Mutating a minibinder against a DUF1018 domain-containing protein

Target sequence: MQIDINSRKQLNKPENYAAFYSLLNRLPTSDRDALKESIVSQYTEGRTTSLRDMTLKEYSAAVSAMQKLVPPTYQEQLRKILRQKRSAVLHQMQLLGIDTADWDRVNAFCRDSRIAGKEFRELDCEALDTLQVKLRAIRRKRENKQQ

Starting binder sequence: DDDDEEEKLEEEKEKLRQALEALARLEEEDVDEEDRREIYPQFRRLKVKFENIDSPGQVEQVLAELWRIKFLYARRRERRRRRRRRRRRRRRRR

All structures and mutation effects described here come from computer prediction, not from measurement.

1. How would binding shift if the starting binder, our first template, took on L63V and R75W? In its third helix, Leu63 rests on target Thr29, and Arg75 on target Gln42 and Tyr43. Result: It would probably weaken sharply. The variant has no reliable predicted placement, so neither mutation can be singled out.

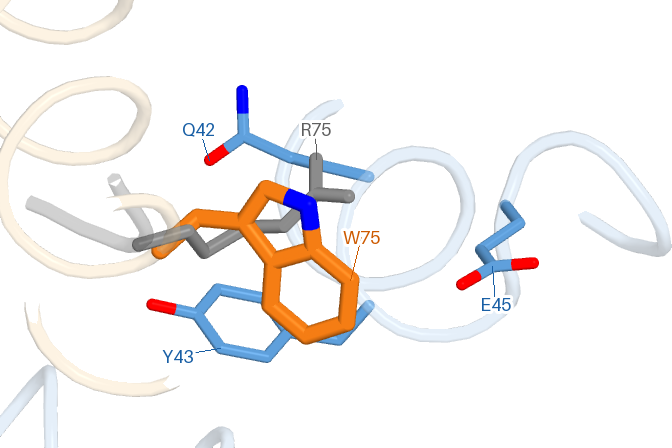
R75W near target Gln42, Tyr43 and Glu45, with the old side chain gray, the new one orange and the target blue. These views use one predicted model apiece and draw its polar contacts as dashes; only those that persist from model to model count as bonds in the text.

2. Would a W67L and R68L variant lose its grip? Trp67, in helix 3, lies against target Leu27, Pro28 and Leu35 and hydrogen-bonds to Pro28's backbone, while Arg68 grazes target Gln42. Result: Yes, its predicted grip loosens greatly, leaving its position uncertain. Leucine has neither tryptophan's broad ring nor its hydrogen-bond donor, which may explain the loss.

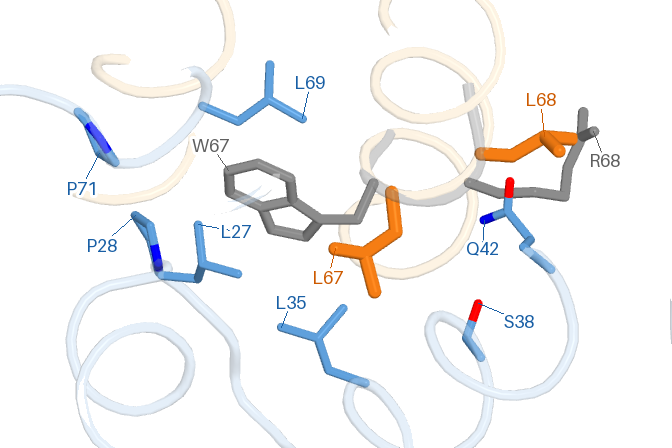
W67L and R68L overlaid on the template's pose, near target Leu27, Pro28, Leu35 and Gln42.

3. What happens to binding with K15L and K70I? Lys15, in helix 1, touches target Pro28, and Lys70, in helix 3, touches target Leu69. Result: It likely rises substantially, and this variant becomes the template. Leu15 spans target Pro28, Thr29 and Ser30, while Ile70 keeps the Leu69 contact. Binder Ala22 also meets Leu69, and binder Glu60 eases away from target Ser30. Uncharged, greasy side chains probably suit these nonpolar partners better, though the two mutations share the credit.

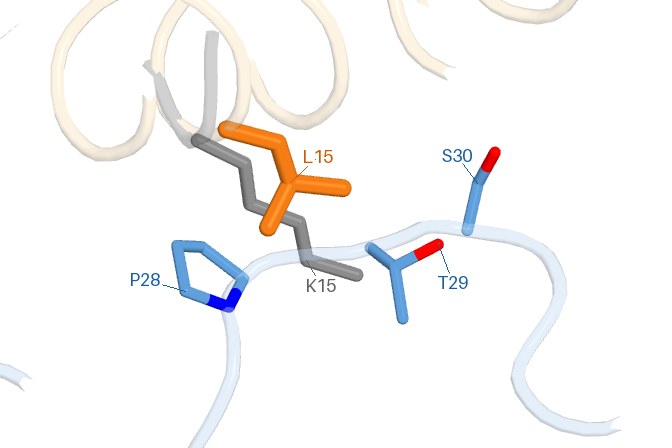
K15L beside target Pro28, Thr29 and Ser30.

4. How would binding respond to D1S and A22V? Asp1, at the binder's tip, has no lasting target contact, while Ala22, in helix 1, meets target Leu69. Result: It would probably change little, so the template stays. Ser1 remains free and Val22 still touches Leu69. Binder Arg25 loses a hydrogen bond to target Val70 and binder Trp67 loses contact with Leu69, perhaps offsetting any benefit from added bulk.

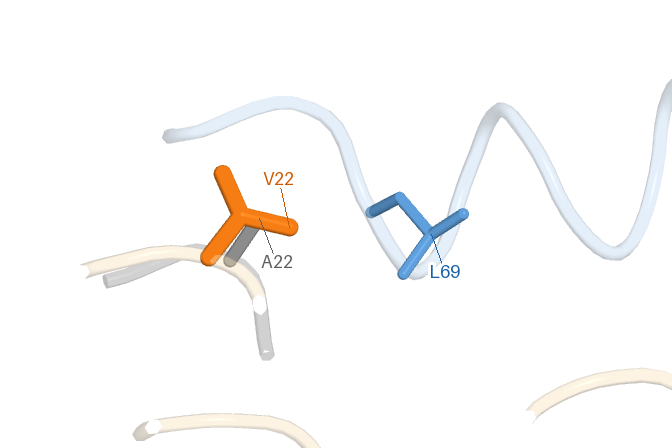
A22V beside target Leu69.

5. Would E60M and L63P cost the binder its hold? In helix 3, Glu60 skims target Ser30 and Leu63 leans on target Thr29. Result: Yes, its modelled hold is far weaker. Met60 still only skims Ser30, and Pro63 makes no consistent contact. Proline lacks the backbone NH that a helix needs, so it may also distort this stretch.

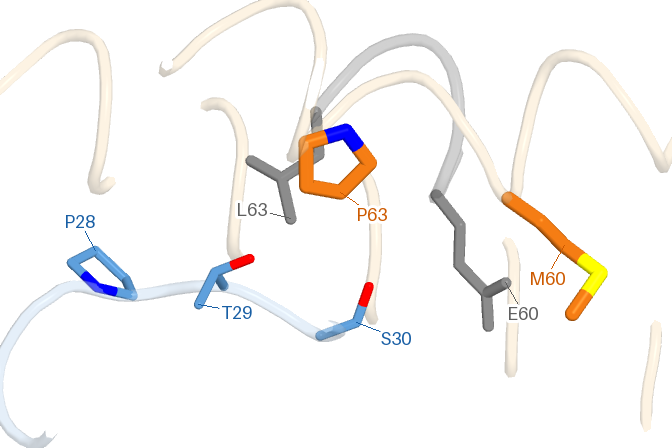
L63P and E60M near target Pro28, Thr29 and Ser30.

6. What becomes of binding with L26K and F71Y? Leu26, in helix 1, touches target Leu69. Phe71, in helix 3, nestles among target Leu27, Ile39, Tyr43, Ala65, Met66 and Leu69. Result: It likely falls steeply, and no dependable binding mode emerges. Both mutations bring polar groups to largely hydrophobic sites, and either could be responsible.

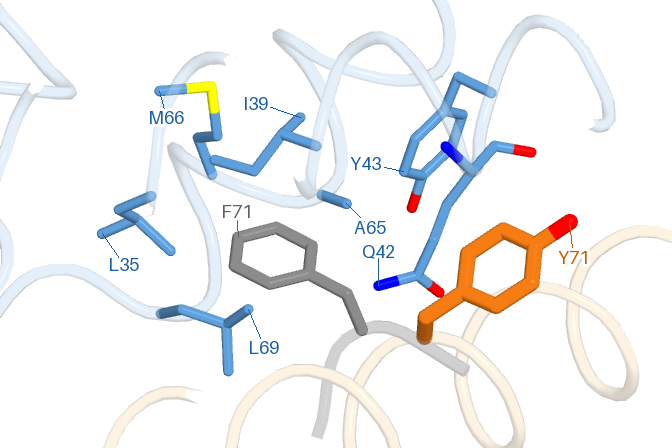
F71Y overlaid on the template's pose, among target Ile39, Tyr43, Ala65, Met66 and Leu69.

7. How would binding shift with E12Q and A19K? These helix 1 residues only brush the target, Glu12 at Ser30 and Ala19 at Pro28. Result: It would likely weaken greatly, with no convincing docked arrangement. Such light contacts do not explain the loss, though a long lysine might not fit where alanine did.

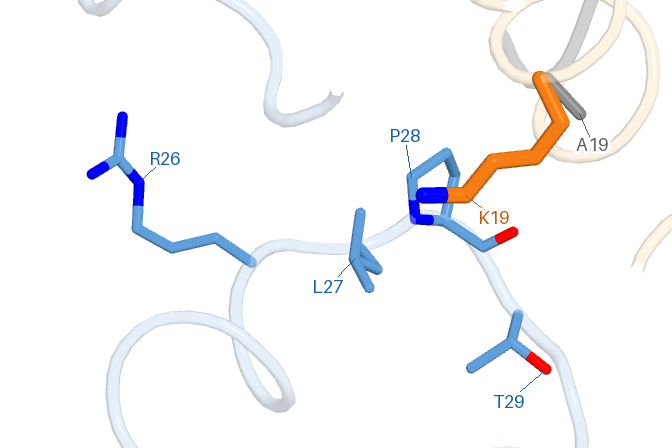
A19K overlaid on the template's pose, near target Arg26, Leu27, Pro28 and Thr29.

8. Would Q18D and L26V loosen the binder's grip? In helix 1, Gln18 lies against target Pro28 and Leu26 against target Leu69. Result: Yes, the predicted grip loosens. Both contacts survive, but the shorter side chains may cover their partners less well. Binder Glu60 also ends up near target Asp31, a potentially repulsive pairing.

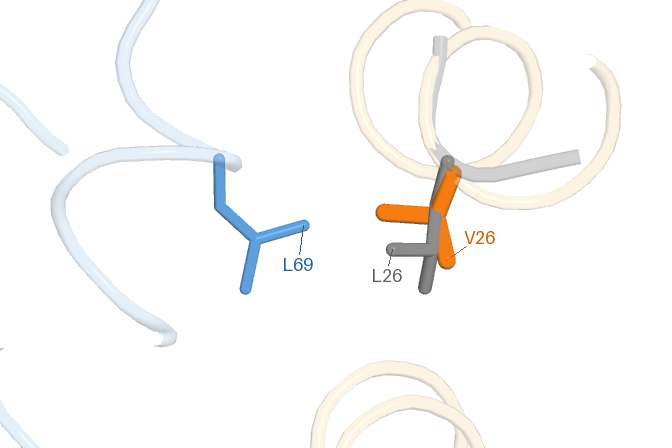
L26V beside target Leu69.

9. What happens to binding with F71R and A74V? Phe71 fills the hydrophobic pocket around target Ile39 and Met66, while Ala74, a turn along, just reaches target Tyr43 and Ala65. Result: It likely drops a long way, and the complex cannot be placed with confidence. Burying arginine's charge is probably costly, and valine may add crowding.

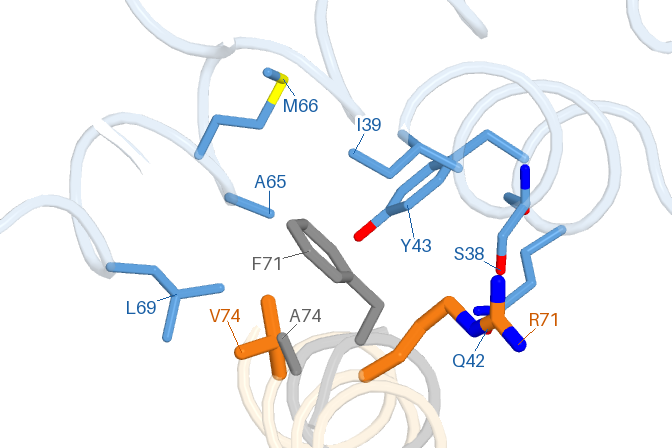
F71R and A74V overlaid on the template's pose, near target Ile39, Tyr43, Ala65 and Met66.

10. How would E12R and F71N affect binding? Glu12 grazes target Ser30, and Phe71 occupies the pocket lined by target Ile39, Met66 and Leu69. Result: It would probably weaken drastically, again without a trustworthy placement. Small, polar asparagine seems a poor filler for a greasy pocket.

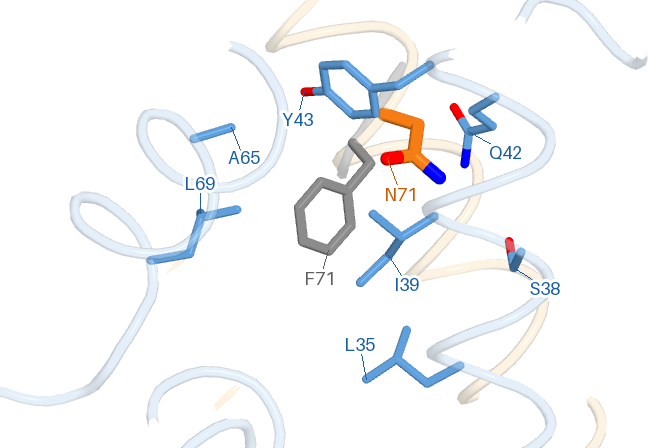
F71N overlaid on the template's pose, near target Ile39, Tyr43, Ala65 and Leu69.

11. Would an L15D and E78R variant lose its grip? Leu15 covers target Pro28, Thr29 and Ser30, and Glu78, in helix 3, forms a salt bridge with target Lys68. Result: Yes, its grip is expected to slacken. Asp15 reaches only Pro28, and Arg78 rests on target Ala61 without the salt bridge. Binder Arg77 now lies near Lys68, so both lost packing and charge repulsion may contribute.

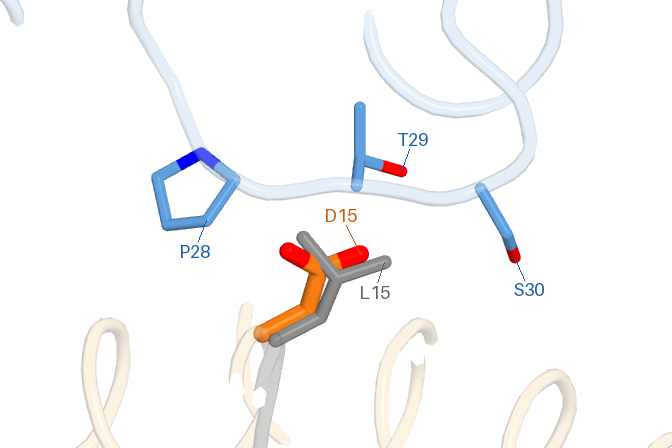
L15D beside target Pro28, Thr29 and Ser30.

12. What happens to binding with R25E and R75H? Arg25, in helix 1, hydrogen-bonds to the backbone of target Leu69 and Val70. Arg75 bonds to the backbone of target Gln42 and lies along Gln42 and Tyr43. Result: It likely goes down markedly. Glu25 has no stable partner, and His75 keeps only Tyr43. Glutamate cannot donate hydrogen bonds to backbone carbonyls, a plausible cause of the decline.

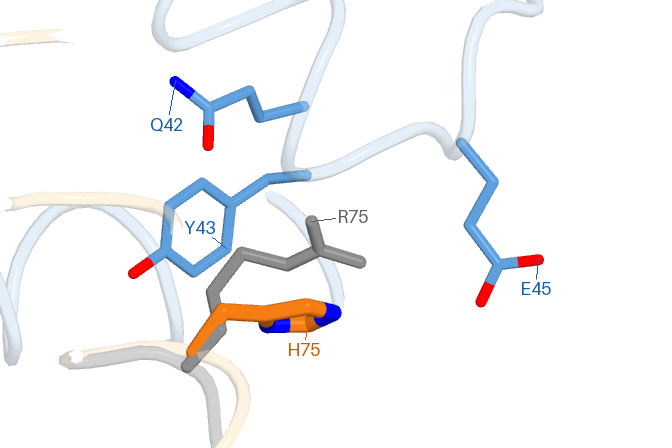
R75H near target Gln42, Tyr43 and Glu45.

13. How would binding shift with E12P and R75Q? Glu12 brushes target Ser30, while Arg75 engages target Gln42 and Tyr43. Result: It would probably stay about level, and the template is kept. Pro12 has no regular contact, and Gln75 retains only Tyr43. Binder Leu72 loses its backbone hydrogen bond to Gln42, while binder Leu26 gains target Lys68. Arg75's hydrogen bond thus seems dispensable, which casts more suspicion on R25E in variant 12.

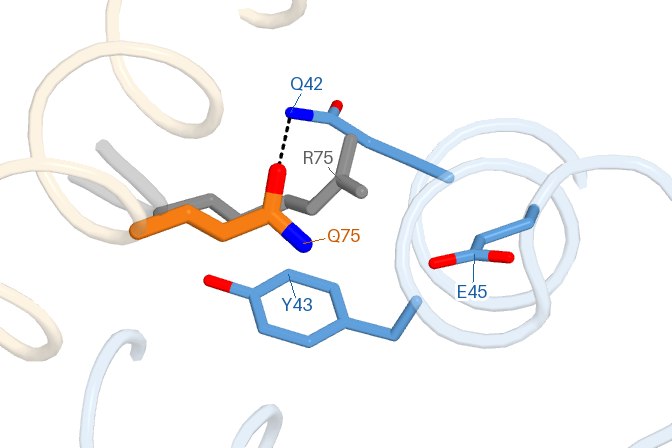
R75Q near target Gln42, Tyr43 and Glu45.

14. Would A19S and L63F weaken the binder's hold? Ala19 lightly touches target Pro28, and Leu63 sits on target Thr29. Result: Yes, the computed hold is much weaker. Ser19 hydrogen-bonds to Pro28's backbone and Phe63 reaches both Thr29 and Ser30. However, the binder's Leu15, Arg68 and Phe71 lose their links to target Ser30, Gln42 and Leu27, respectively, and binder Glu60 nears target Asp31. The larger side chains may push the binder out of its seat.

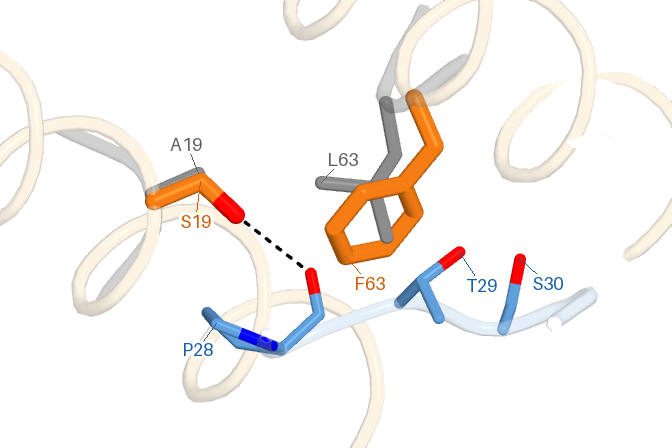
L63F and A19S near target Pro28, Thr29 and Ser30.

15. What happens to binding with R25S and W67V? Arg25 bonds to the backbone of target Leu69 and Val70, while Trp67 spans target Leu27, Pro28, Leu35 and Leu69 and hydrogen-bonds to Pro28. Result: It likely falls heavily, with no well-defined complex. Both replacements are probably too short to maintain these interactions.

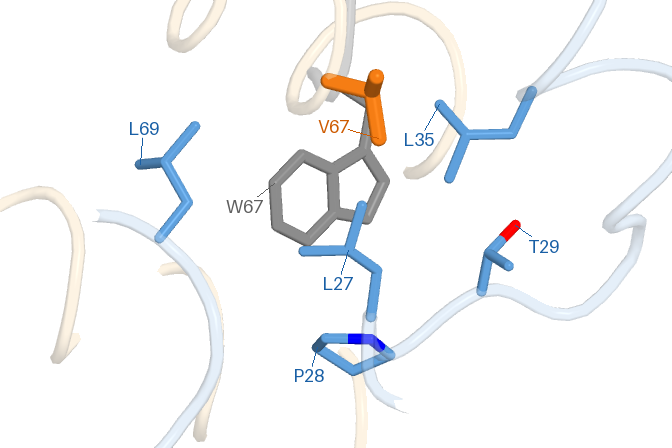
W67V overlaid on the template's pose, near target Leu27, Pro28, Leu35 and Leu69.

16. How would binding shift if the template took on E12R and E78Q? Glu12 skims target Ser30, and Glu78 pairs with target Lys68. Result: It would probably strengthen, making this the new template. Arg12 settles against Ser30. Gln78 hydrogen-bonds to target Tyr43 and to the backbone of target Ala61, against which it also rests. Lys68 now pairs with binder Glu29 and touches binder Leu26, although binder Phe71 loses Tyr43. Glutamine's ability to both donate and accept hydrogen bonds may help, but its effect is not isolated. E12R's presence here also points to F71N as the problem in variant 10.

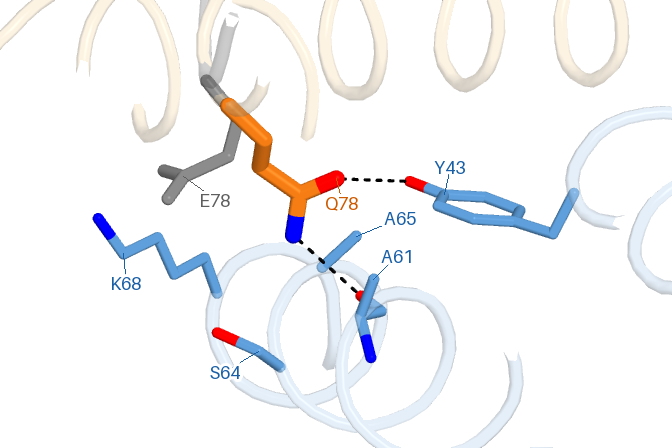
E78Q near target Tyr43, Ala61 and Lys68.

17. Would an A19P and R75T variant lose its grip? Ala19 grazes target Pro28, and Arg75 contacts target Gln42 and Tyr43. Result: Yes, its predicted grip loosens considerably. Pro19 still grazes Pro28, and Thr75 touches and hydrogen-bonds to Tyr43. Binder Glu60 and Arg79 gain packing against target Ser30 and Glu45, but in helix 1, Arg12 and Leu15 leave Ser30 and Ala22 leaves target Leu69. Proline may be bending that helix.

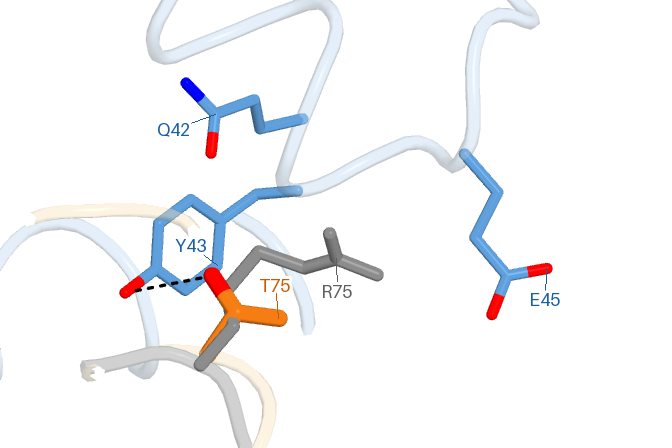
R75T near target Gln42, Tyr43 and Glu45.

The best design is variant 16, which carries E12R, K15L, K70I and E78Q and is predicted to bind far better than the starting binder.

Final sequence: DDDDEEEKLEERKELLRQALEALARLEEEDVDEEDRREIYPQFRRLKVKFENIDSPGQVEQVLAELWRIIFLYARRRQRRRRRRRRRRRRRRRR

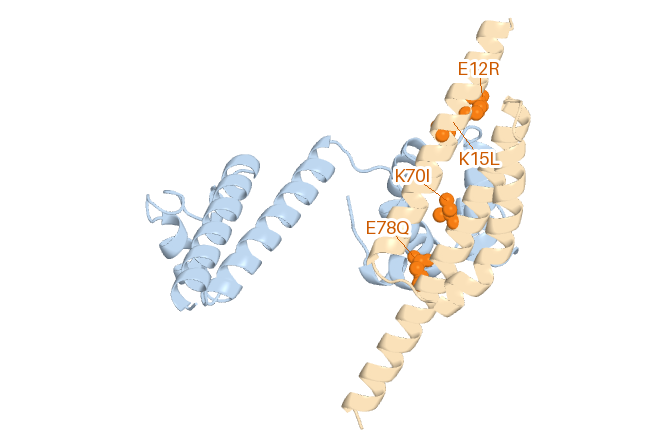
The final complex, with the target pale blue, the binder pale orange and the side chains changed from the start as orange spheres.

Because mutations came in pairs, preferences at single positions are inferences. The predictions favor an aromatic core on the binder's third helix: Phe71 in the pocket around target Ile39, Met66 and Leu69, and Trp67 against target Leu27, Pro28 and Leu35. Around it they favor aliphatic side chains, with Leu15 and Leu63 on the target's Pro28 to Ser30 loop and Leu26 and Ile70 on target Leu69. Position 19 appears to need a small residue such as alanine.

At the rim, the favored binder residues are polar: Arg25 for the backbone of target Leu69 and Val70, Gln78 for target Tyr43 and Ala61, and Glu29 for target Lys68. Position 12 seems permissive, and position 75 accepts arginine or glutamine. The predictions argue against polar groups at 71, smaller side chains at 67, charge at 15, and proline at 19 or 63.